# Fitting an antibody to a YCII-related domain

How can one binding surface suit both a polar loop and the greasy side of a helix? The target, a YCII-related domain-containing protein from the Bacteroidota/Chlorobiota group, presents the two together. Polar groups need hydrogen-bond partners when they leave water, while hydrocarbon surfaces need a matching shape.

Target sequence: MKKYVLVLLKTGSVTNLGKTATDSLFAGHMTNINRLAENGKLVVAGPFFKNDKYRGIFILNATTIEEGKQLVETDPAIKANLLEAEMLLWYGSAALSETLEIHKRIEKKSH

Starting antibody Fv: VH: QVQLVQSGAEVKKPGSSVKVSCKASGYTFSNSVIEWVRQAPGQGLEWMGLIVPMYDITDYNQRFKGRVTITADESTSTAYMELSSLRSEDTAVYYCARIPISDPGVLKLWGQGTLVTVSS VL: DIVMTQTPLSLSVTPGQPASISCRSSQSLLDDNGKNRLHWYLQKPGQSPQLLIYEASNRASGVPDRFSGSGSGTDFTLKISRVEAEDVGVYYCMQDGGDPPTFGQGTKLEIK

Structure prediction before any mutation:
Amino acid sequence: MKKYVLVLLKTGSVTNLGKTATDSLFAGHMTNINRLAENGKLVVAGPFFKNDKYRGIFILNATTIEEGKQLVETDPAIKANLLEAEMLLWYGSAALSETLEIHKRIEKKSH
Amino acid sequence: QVQLVQSGAEVKKPGSSVKVSCKASGYTFSNSVIEWVRQAPGQGLEWMGLIVPMYDITDYNQRFKGRVTITADESTSTAYMELSSLRSEDTAVYYCARIPISDPGVLKLWGQGTLVTVSS
Amino acid sequence: DIVMTQTPLSLSVTPGQPASISCRSSQSLLDDNGKNRLHWYLQKPGQSPQLLIYEASNRASGVPDRFSGSGSGTDFTLKISRVEAEDVGVYYCMQDGGDPPTFGQGTKLEIK
Repeated sequence: MKKYVLVLLKTGSVTNLGKTATDSLFAGHMTNINRLAENGKLVVAGPFFKNDKYRGIFILNATTIEEGKQLVETDPAIKANLLEAEMLLWYGSAALSETLEIHKRIEKKSH
Repeated sequence: QVQLVQSGAEVKKPGSSVKVSCKASGYTFSNSVIEWVRQAPGQGLEWMGLIVPMYDITDYNQRFKGRVTITADESTSTAYMELSSLRSEDTAVYYCARIPISDPGVLKLWGQGTLVTVSS
Repeated sequence: DIVMTQTPLSLSVTPGQPASISCRSSQSLLDDNGKNRLHWYLQKPGQSPQLLIYEASNRASGVPDRFSGSGSGTDFTLKISRVEAEDVGVYYCMQDGGDPPTFGQGTKLEIK
């Protein structure tokens, strides 16, 4: 068992931006996800299927809430409050930290 | 007092470029969306593109693809719009407008406009 | 692009009388949050556009209560209950529910 930070992503309070600005900030969100994954800091990310206020989760390779906040502070969608991040300390399988390497192997095979 | 102040009117020849500035005063520039909109004489309004200065994120109306470049300088709280390969139909008043991201009171503040005249 | 159609294109109104402007979009402007992405602007003579109504029905700060907006989906209306001399200008509807944002053609309001 290993300590992680679970981030619950919720719809944020900023709803005044139009589709173009919103889509641009979410494109930046996706770029930030990829950056954190490449740096070994984000081990799982997944959207929810449902069309409600809950948008998805991250599992961060971090041991404190403060470390988790620092990791997401560069995410333009979270910073703009298009998404709201709620963070929880979470114990999970140590194997989760290996998911990046597994994804790289699968990705190479699927091309 | 929050203001957007744009650079002065310009007269340009076809095929040249113009760069219009938009300086924000009285607030933090970086937590905003800056948009550019133009209005040909006697005509309606046409959206050109946007920048989010904090992240240097840009997006452009496909009608201007390859001709418009939007940039920002956070240290001077100034956004820029450059339009290249000018044509006579680019004669218009060019506006910048700002939407604060973290203020849901949602006042879209407009600059005073910059007349760009393209004539041969 | 989403086409925005305003009617009428011109109005001449006696002071104190009501005015009504219609805006119709080529597709629904209702977003995933249940908001209508339709906004109304006034461009007074010689001035930049200024926001009057956002999200179909919400008055912007400082806008008098004689202005009201209504509608949903594809059909929207701006009403002025009693037109005043300061209301002269061109009224635009604008959508930001699609990419790119687009404006209506404008409705010129004059005092008679």

All structures and outcomes here come from comparing computed models, and none is measured. Numbering is sequential along each chain. Antibody residues are marked VH or VL, and unmarked residues belong to the target. Each variant is built on and compared with the template, the best design so far.

## VH CDR2 and the VL loops

Q: Is the variant with VH L to F at position 50 and VL R to I at position 37 predicted to outperform the template at binding?

A: No, it is predicted to underperform badly. VH L50 rests against T20 and A21, and VL R37 hydrogen-bonds to the backbone of T15, N16 and L17. The variant cannot be placed reliably, and neither swap can be blamed alone.

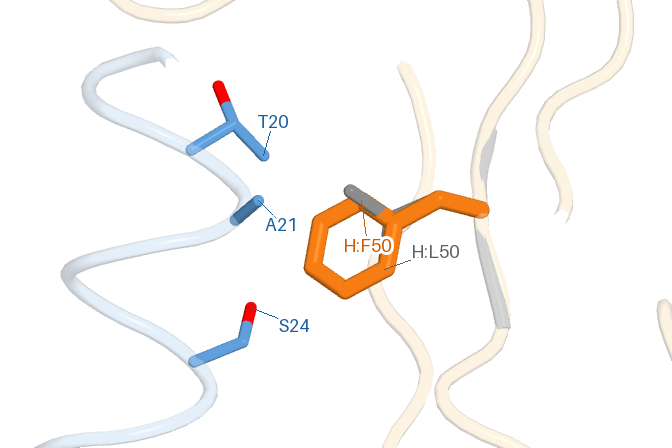
VH L to F at position 50, overlaid on the template's pose, with the old side chain gray, the new one orange and target T20, A21 and S24 blue. Dashes in these pictures mark polar contacts in a single prediction; the description keeps to bonds found in a majority of the models.

Q: True or false: VL R to N at position 37 with VL D to P at position 96 is expected to favor binding.

A: False; the pair is expected to disfavor it strongly. VL D96 hydrogen-bonds to the backbone of G18 and pairs backbone to backbone with K19. Proline's rigidity or asparagine's shorter reach could disturb the hold on this stretch, but no dependable structure emerges.

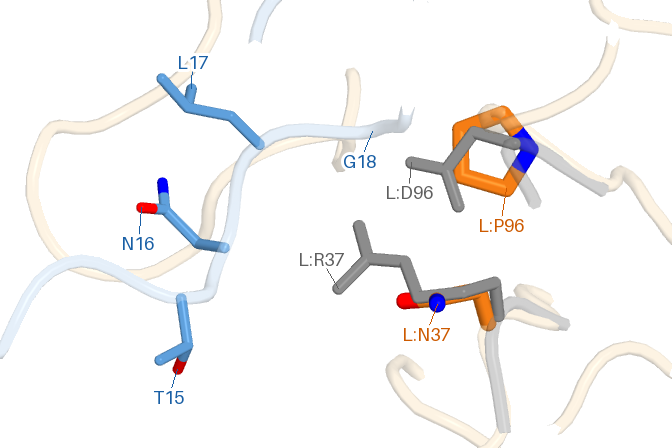
VL R to N at position 37 and D to P at position 96, overlaid on the template's pose near target T15 to G18.

Q: With VL D to Y at position 99 and VL P to Y at position 100, would the modelled complex be more or less stable?

A: About equally stable in the model, and the template stays. VL Y99 reaches T20 through its own backbone, replacing the aspartate's hydrogen bond and packing. VL position 100 only grazes T20 either way. Elsewhere, VL N33 meets T15 and VH D59 loses its bond to S24.

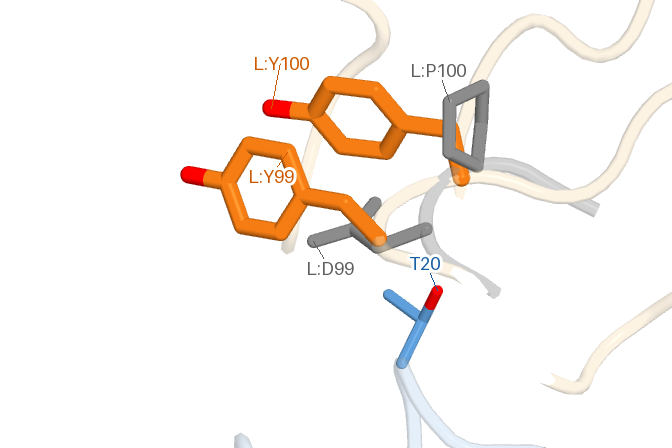
VL D to Y at position 99 and P to Y at position 100, beside target T20.

Q: Tell me whether VH L to Y at position 50 with VH I to V at position 57 makes predicted binding better or worse.

A: Far worse, with no reliable predicted complex. VH L50 lies against T20 and A21, and VH I57 against S24, L25 and P76. Both aromatic swaps at VH position 50 accompany large losses, suggesting limited room, though neither is tested alone.

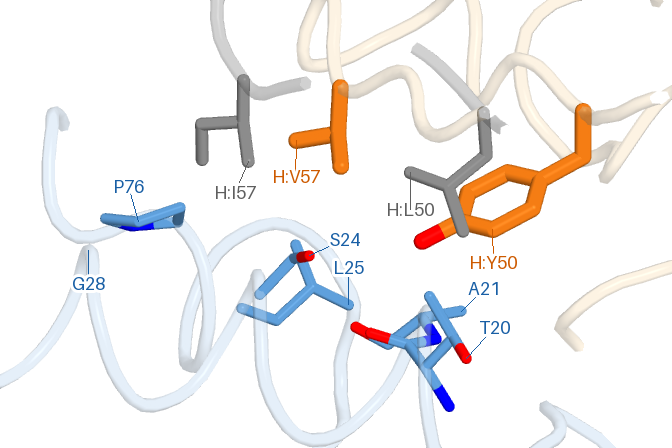
VH L to Y at position 50 and I to V at position 57, near target T20, A21, S24, L25 and P76.

Q: Is the variant with VH M to S at position 54 and VH D to R at position 59 predicted to outperform the template?

A: Yes, it is predicted to bind better and becomes the template. VH S54 gives up a marginal contact with K79. VH R59 still leans on T20 but lacks the aspartate's bond to S24. These contacts do not explain the gain, although a positive charge might suit nearby D23.

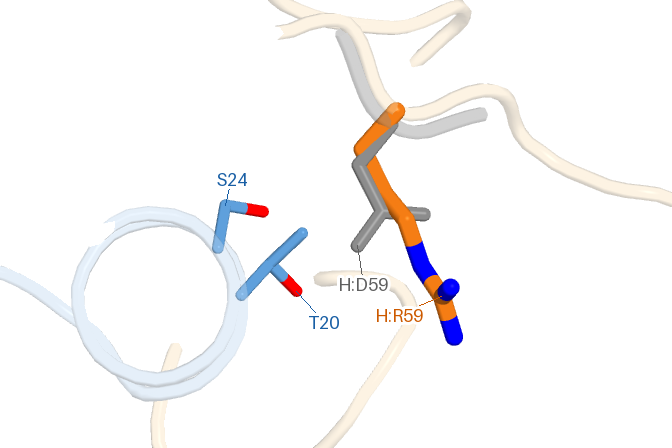
VH D to R at position 59, beside target T20 and S24.

## The target loop and its surroundings

Q: True or false: VL R to Y at position 37 is expected to favor binding.

A: False; predicted binding falls sharply, and the model finds no convincing arrangement. This single swap isolates VL R37. Its long, flexible side chain carries several hydrogen-bond donors, which probably serve the backbone of T15, N16 and L17 as tyrosine's lone hydroxyl cannot.

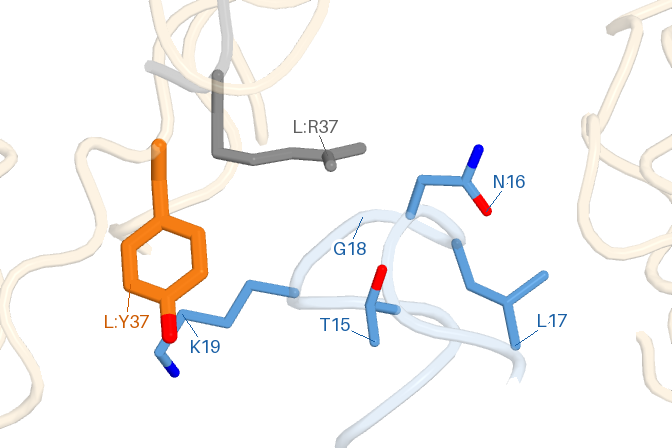
VL R to Y at position 37, beside target T15 to K19.

Q: With VL R to L at position 37, would the modelled complex be more or less stable?

A: Much less stable in the model, with no trustworthy placement. Leucine's side chain cannot donate hydrogen bonds, so it probably leaves the same backbone groups without a partner.

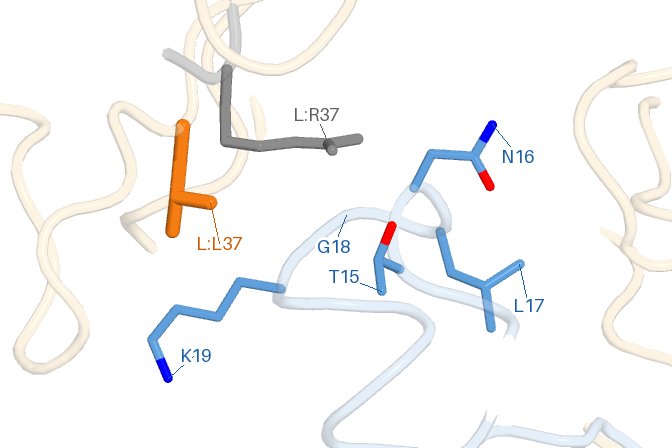
VL R to L at position 37, beside target T15 to K19.

Q: Tell me whether VL K to L at position 35 with VL D to Y at position 99 makes predicted binding better or worse.

A: Worse, by prediction. The new side chains touch T15 and T20 respectively but lose the hydrogen bonds to them. A new bond from VH R59 to S24 apparently does not compensate. The threonines may prefer polar partners, though each swap's share is unknown.

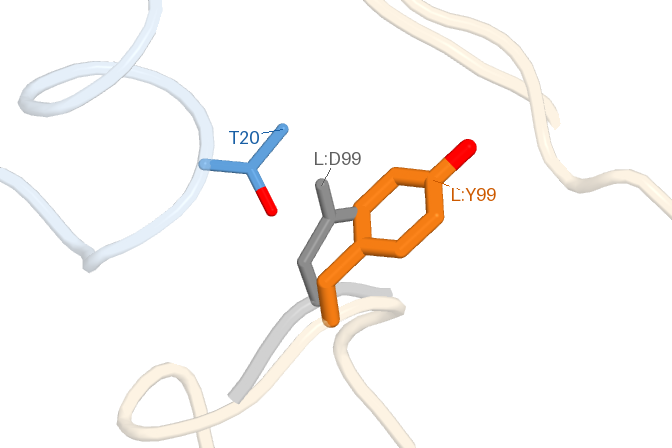
VL D to Y at position 99, beside target T20.

Q: Is the variant with VH I to V at position 99 and VH P to L at position 104 predicted to outperform the template?

A: Yes, predicted binding improves, and both swaps carry forward. Both positions only skim the target loop before and after, so the effect may be indirect. The backbone of VH D103 now bonds to N16, and VL N33 bonds to the backbone of T15. Against that, VH V33 leaves A21, VL R37 loses its bond to L17, and VL D99 approaches the like-charged D23.

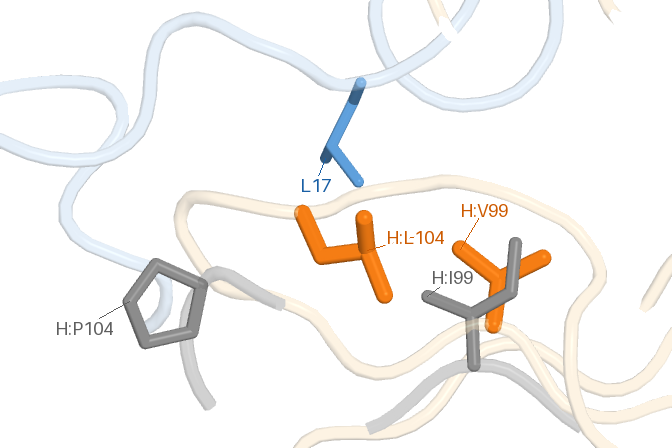
VH I to V at position 99 and P to L at position 104 near target L17, with the old binder overlaid on the new pose.

Q: True or false: on this template, VL R to Y at position 37 is expected to favor binding.

A: False; it is again expected to disfavor it strongly. VL Y37 rests on K19 instead of bonding to the backbone of N16, and the new bonds from VH D103 and VL N33 vanish. Added packing at S13, A21 and L25 seems a poor substitute.

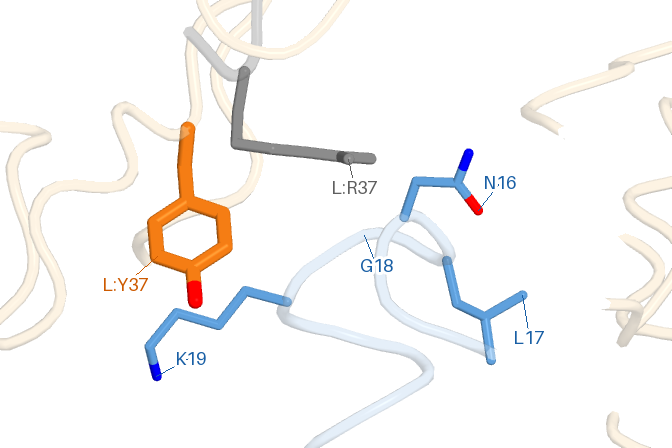
VL R to Y at position 37, beside target N16 to K19.

Q: With VH R to M at position 59 and VL R to T at position 37, would the modelled complex be more or less stable?

A: Far less stable in the model, with no dependable structure. VH R59 touches T20, and VL R37 bonds to the backbone of N16. Threonine is probably too short for that bond, though methionine may contribute to the loss.

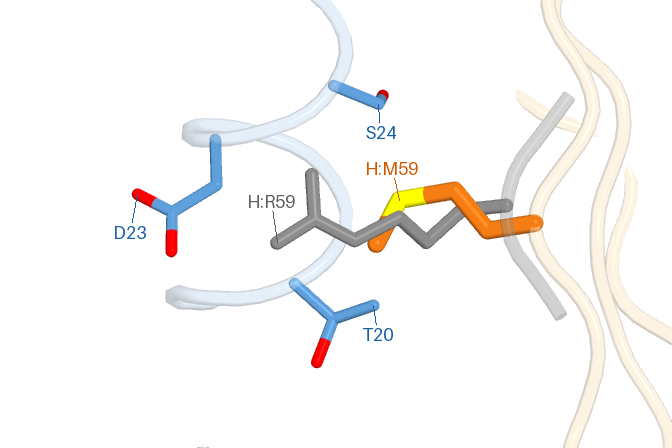
VH R to M at position 59, near target T20, D23 and S24.

Q: Tell me whether VH D to L at position 103 with VL N to V at position 33 makes predicted binding better or worse.

A: Predicted binding is worse. VH L103 settles against S13 without the bond to N16, while VL V33 loses the bond to T15 and makes no steady contact. These losses may outweigh added packing at A21 and L25 and a bond from VL K35 to the backbone of T15.

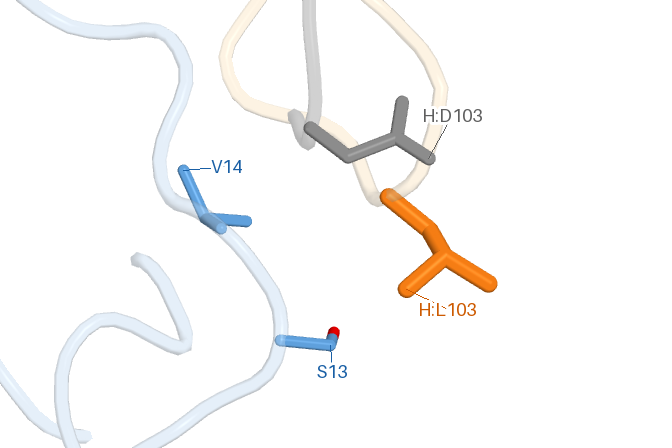
VH D to L at position 103 near target S13 and V14, with the old binder overlaid on the new pose.

Q: Is the variant with VL G to S at position 98 predicted to outperform the template?

A: No, they are predicted to perform alike, so the glycine stays. Either residue only brushes K19 and T20. VL D99 no longer sits close to D23, without evident benefit.

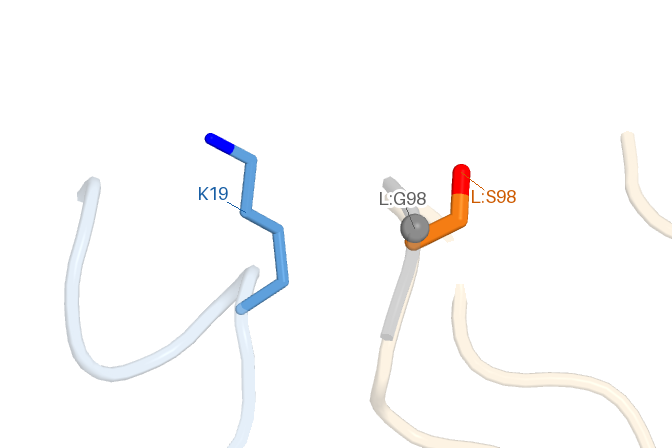
VL G to S at position 98, beside target K19.

Q: True or false: VH G to D at position 105 with VL R to T at position 37 is expected to favor binding.

A: False; expected binding drops steeply, and the placement is uncertain. VH G105 lightly touches N16, L17 and G18, where aspartate might crowd the loop. Removing VL R37, the partner of N16's backbone, could also account for the loss.

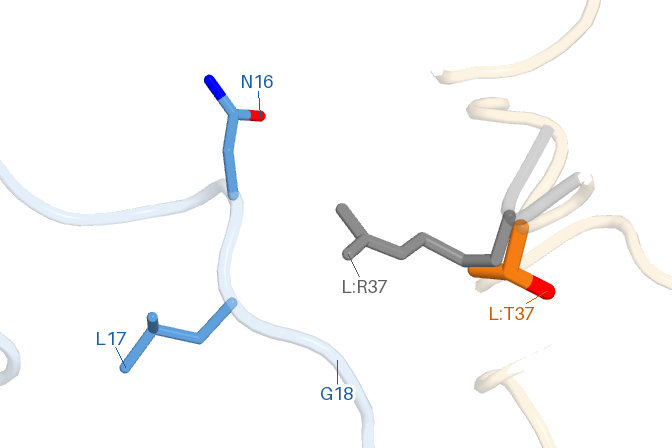
VL R to T at position 37, overlaid on the template's pose near target N16, L17 and G18.

## The helical face and its edge

Q: With VH V to I at position 52, would the modelled complex be more or less stable?

A: More stable in the model, and this becomes the template. VH V52 touches L25, whereas isoleucine, one carbon larger, reaches A21 too and probably fills a small hydrophobic gap. VH V33 regains A21, and VH Y55 meets L25 and bonds to the backbone of A80. The gain comes despite lost contacts from VH I57 to P76, VH D103 to N16 and VL N33 to the backbone of T15.

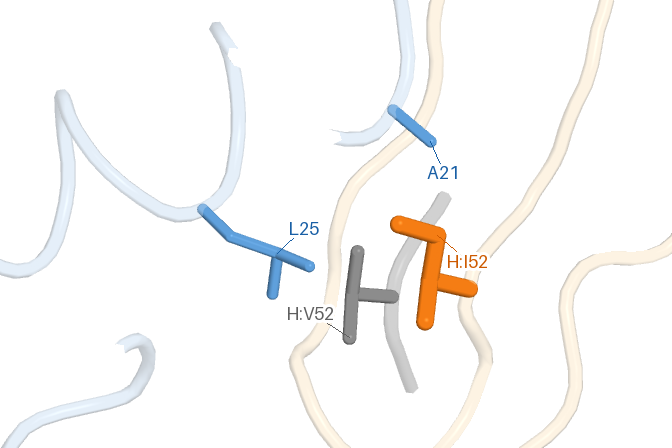
VH V to I at position 52, beside target A21 and L25.

Q: Tell me whether VH I to Y at position 101 with VH D to I at position 103 makes predicted binding better or worse.

A: Much worse, by prediction. VH Y101 keeps the contacts with L17 and A80, but VH I103 touches S13 without the aspartate's hydrogen bond. VH I52 loses A21 and VH Y55 loses A80, though the backbone of VH G105 gains a bond to N16. The larger ring, the missing polar group or both may be responsible.

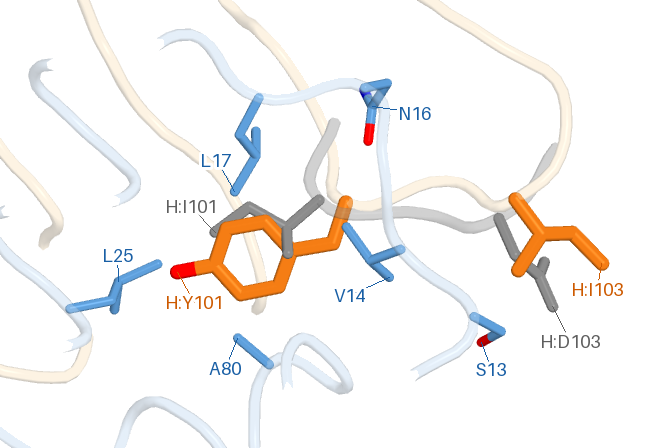
VH I to Y at position 101 and D to I at position 103, near target S13, N16, L17 and A80.

Q: Is the variant with VL E to A at position 55 and VL D to Y at position 96 predicted to outperform the template?

A: No, it is predicted to underperform by a wide margin, without a reliable structure. VL E55 only grazes T15 and N16, while VL D96 sits against G18 and shares a backbone bond with K19. Tyrosine may be too bulky there, but the swaps are not separated.

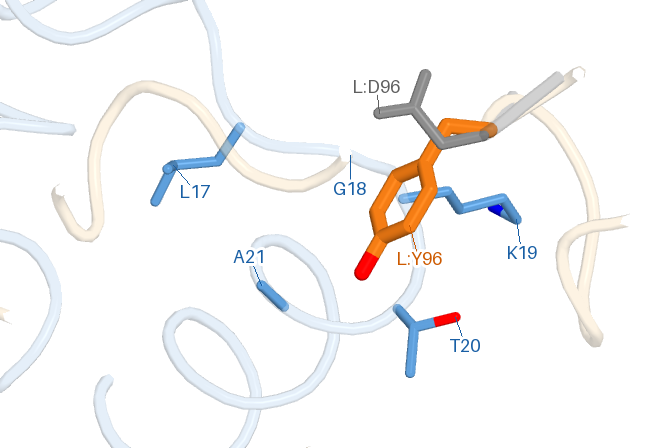
VL D to Y at position 96, overlaid on the template's pose near target L17 to A21.

## The whole interface

The best design carries VH S54, R59, V99, L104 and I52, with VL unchanged. It is predicted to bind far better than the start, and its interface is modelled with moderate confidence.

Final sequence: VH: QVQLVQSGAEVKKPGSSVKVSCKASGYTFSNSVIEWVRQAPGQGLEWMGLIIPSYDITRYNQRFKGRVTITADESTSTAYMELSSLRSEDTAVYYCARVPISDLGVLKLWGQGTLVTVSS VL: DIVMTQTPLSLSVTPGQPASISCRSSQSLLDDNGKNRLHWYLQKPGQSPQLLIYEASNRASGVPDRFSGSGSGTDFTLKISRVEAEDVGVYYCMQDGGDPPTFGQGTKLEIK

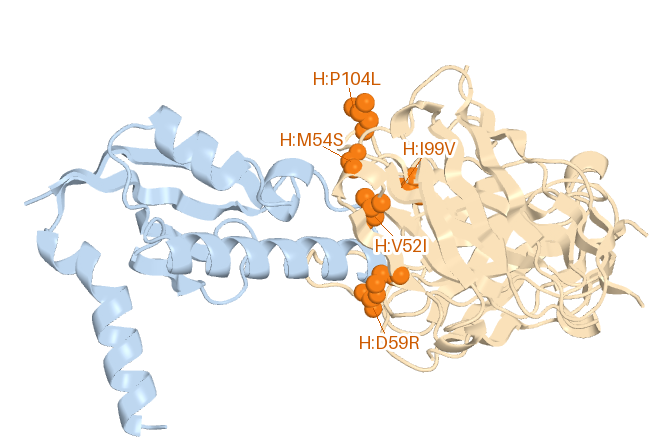
The final complex, with the target pale blue, the binder pale orange and side chains that differ from the start as orange spheres.

Along the target loop, the predictions favor hydrogen-bond partners, above all VL R37 against the backbone of N16 and L17. Every variant replacing it fares far worse. Paired swaps give weaker support for VL K35 at T15, VL D96 at G18 and K19, and VH D103 at S13.

On the helical face, they favor closely fitted aliphatic side chains: VH I52 most clearly, alongside VH L50, I57 and I101. VH Y55 covers L25, P76, K79 and A80, while VH R59 touches T20 and bonds to S24 in the final model.

The predictions argue against trading the loop's polar partners for hydrocarbons and, more tentatively, against aromatic rings at VH positions 50 and 101 or VL position 96. VL positions 98 and 100 appear more forgiving.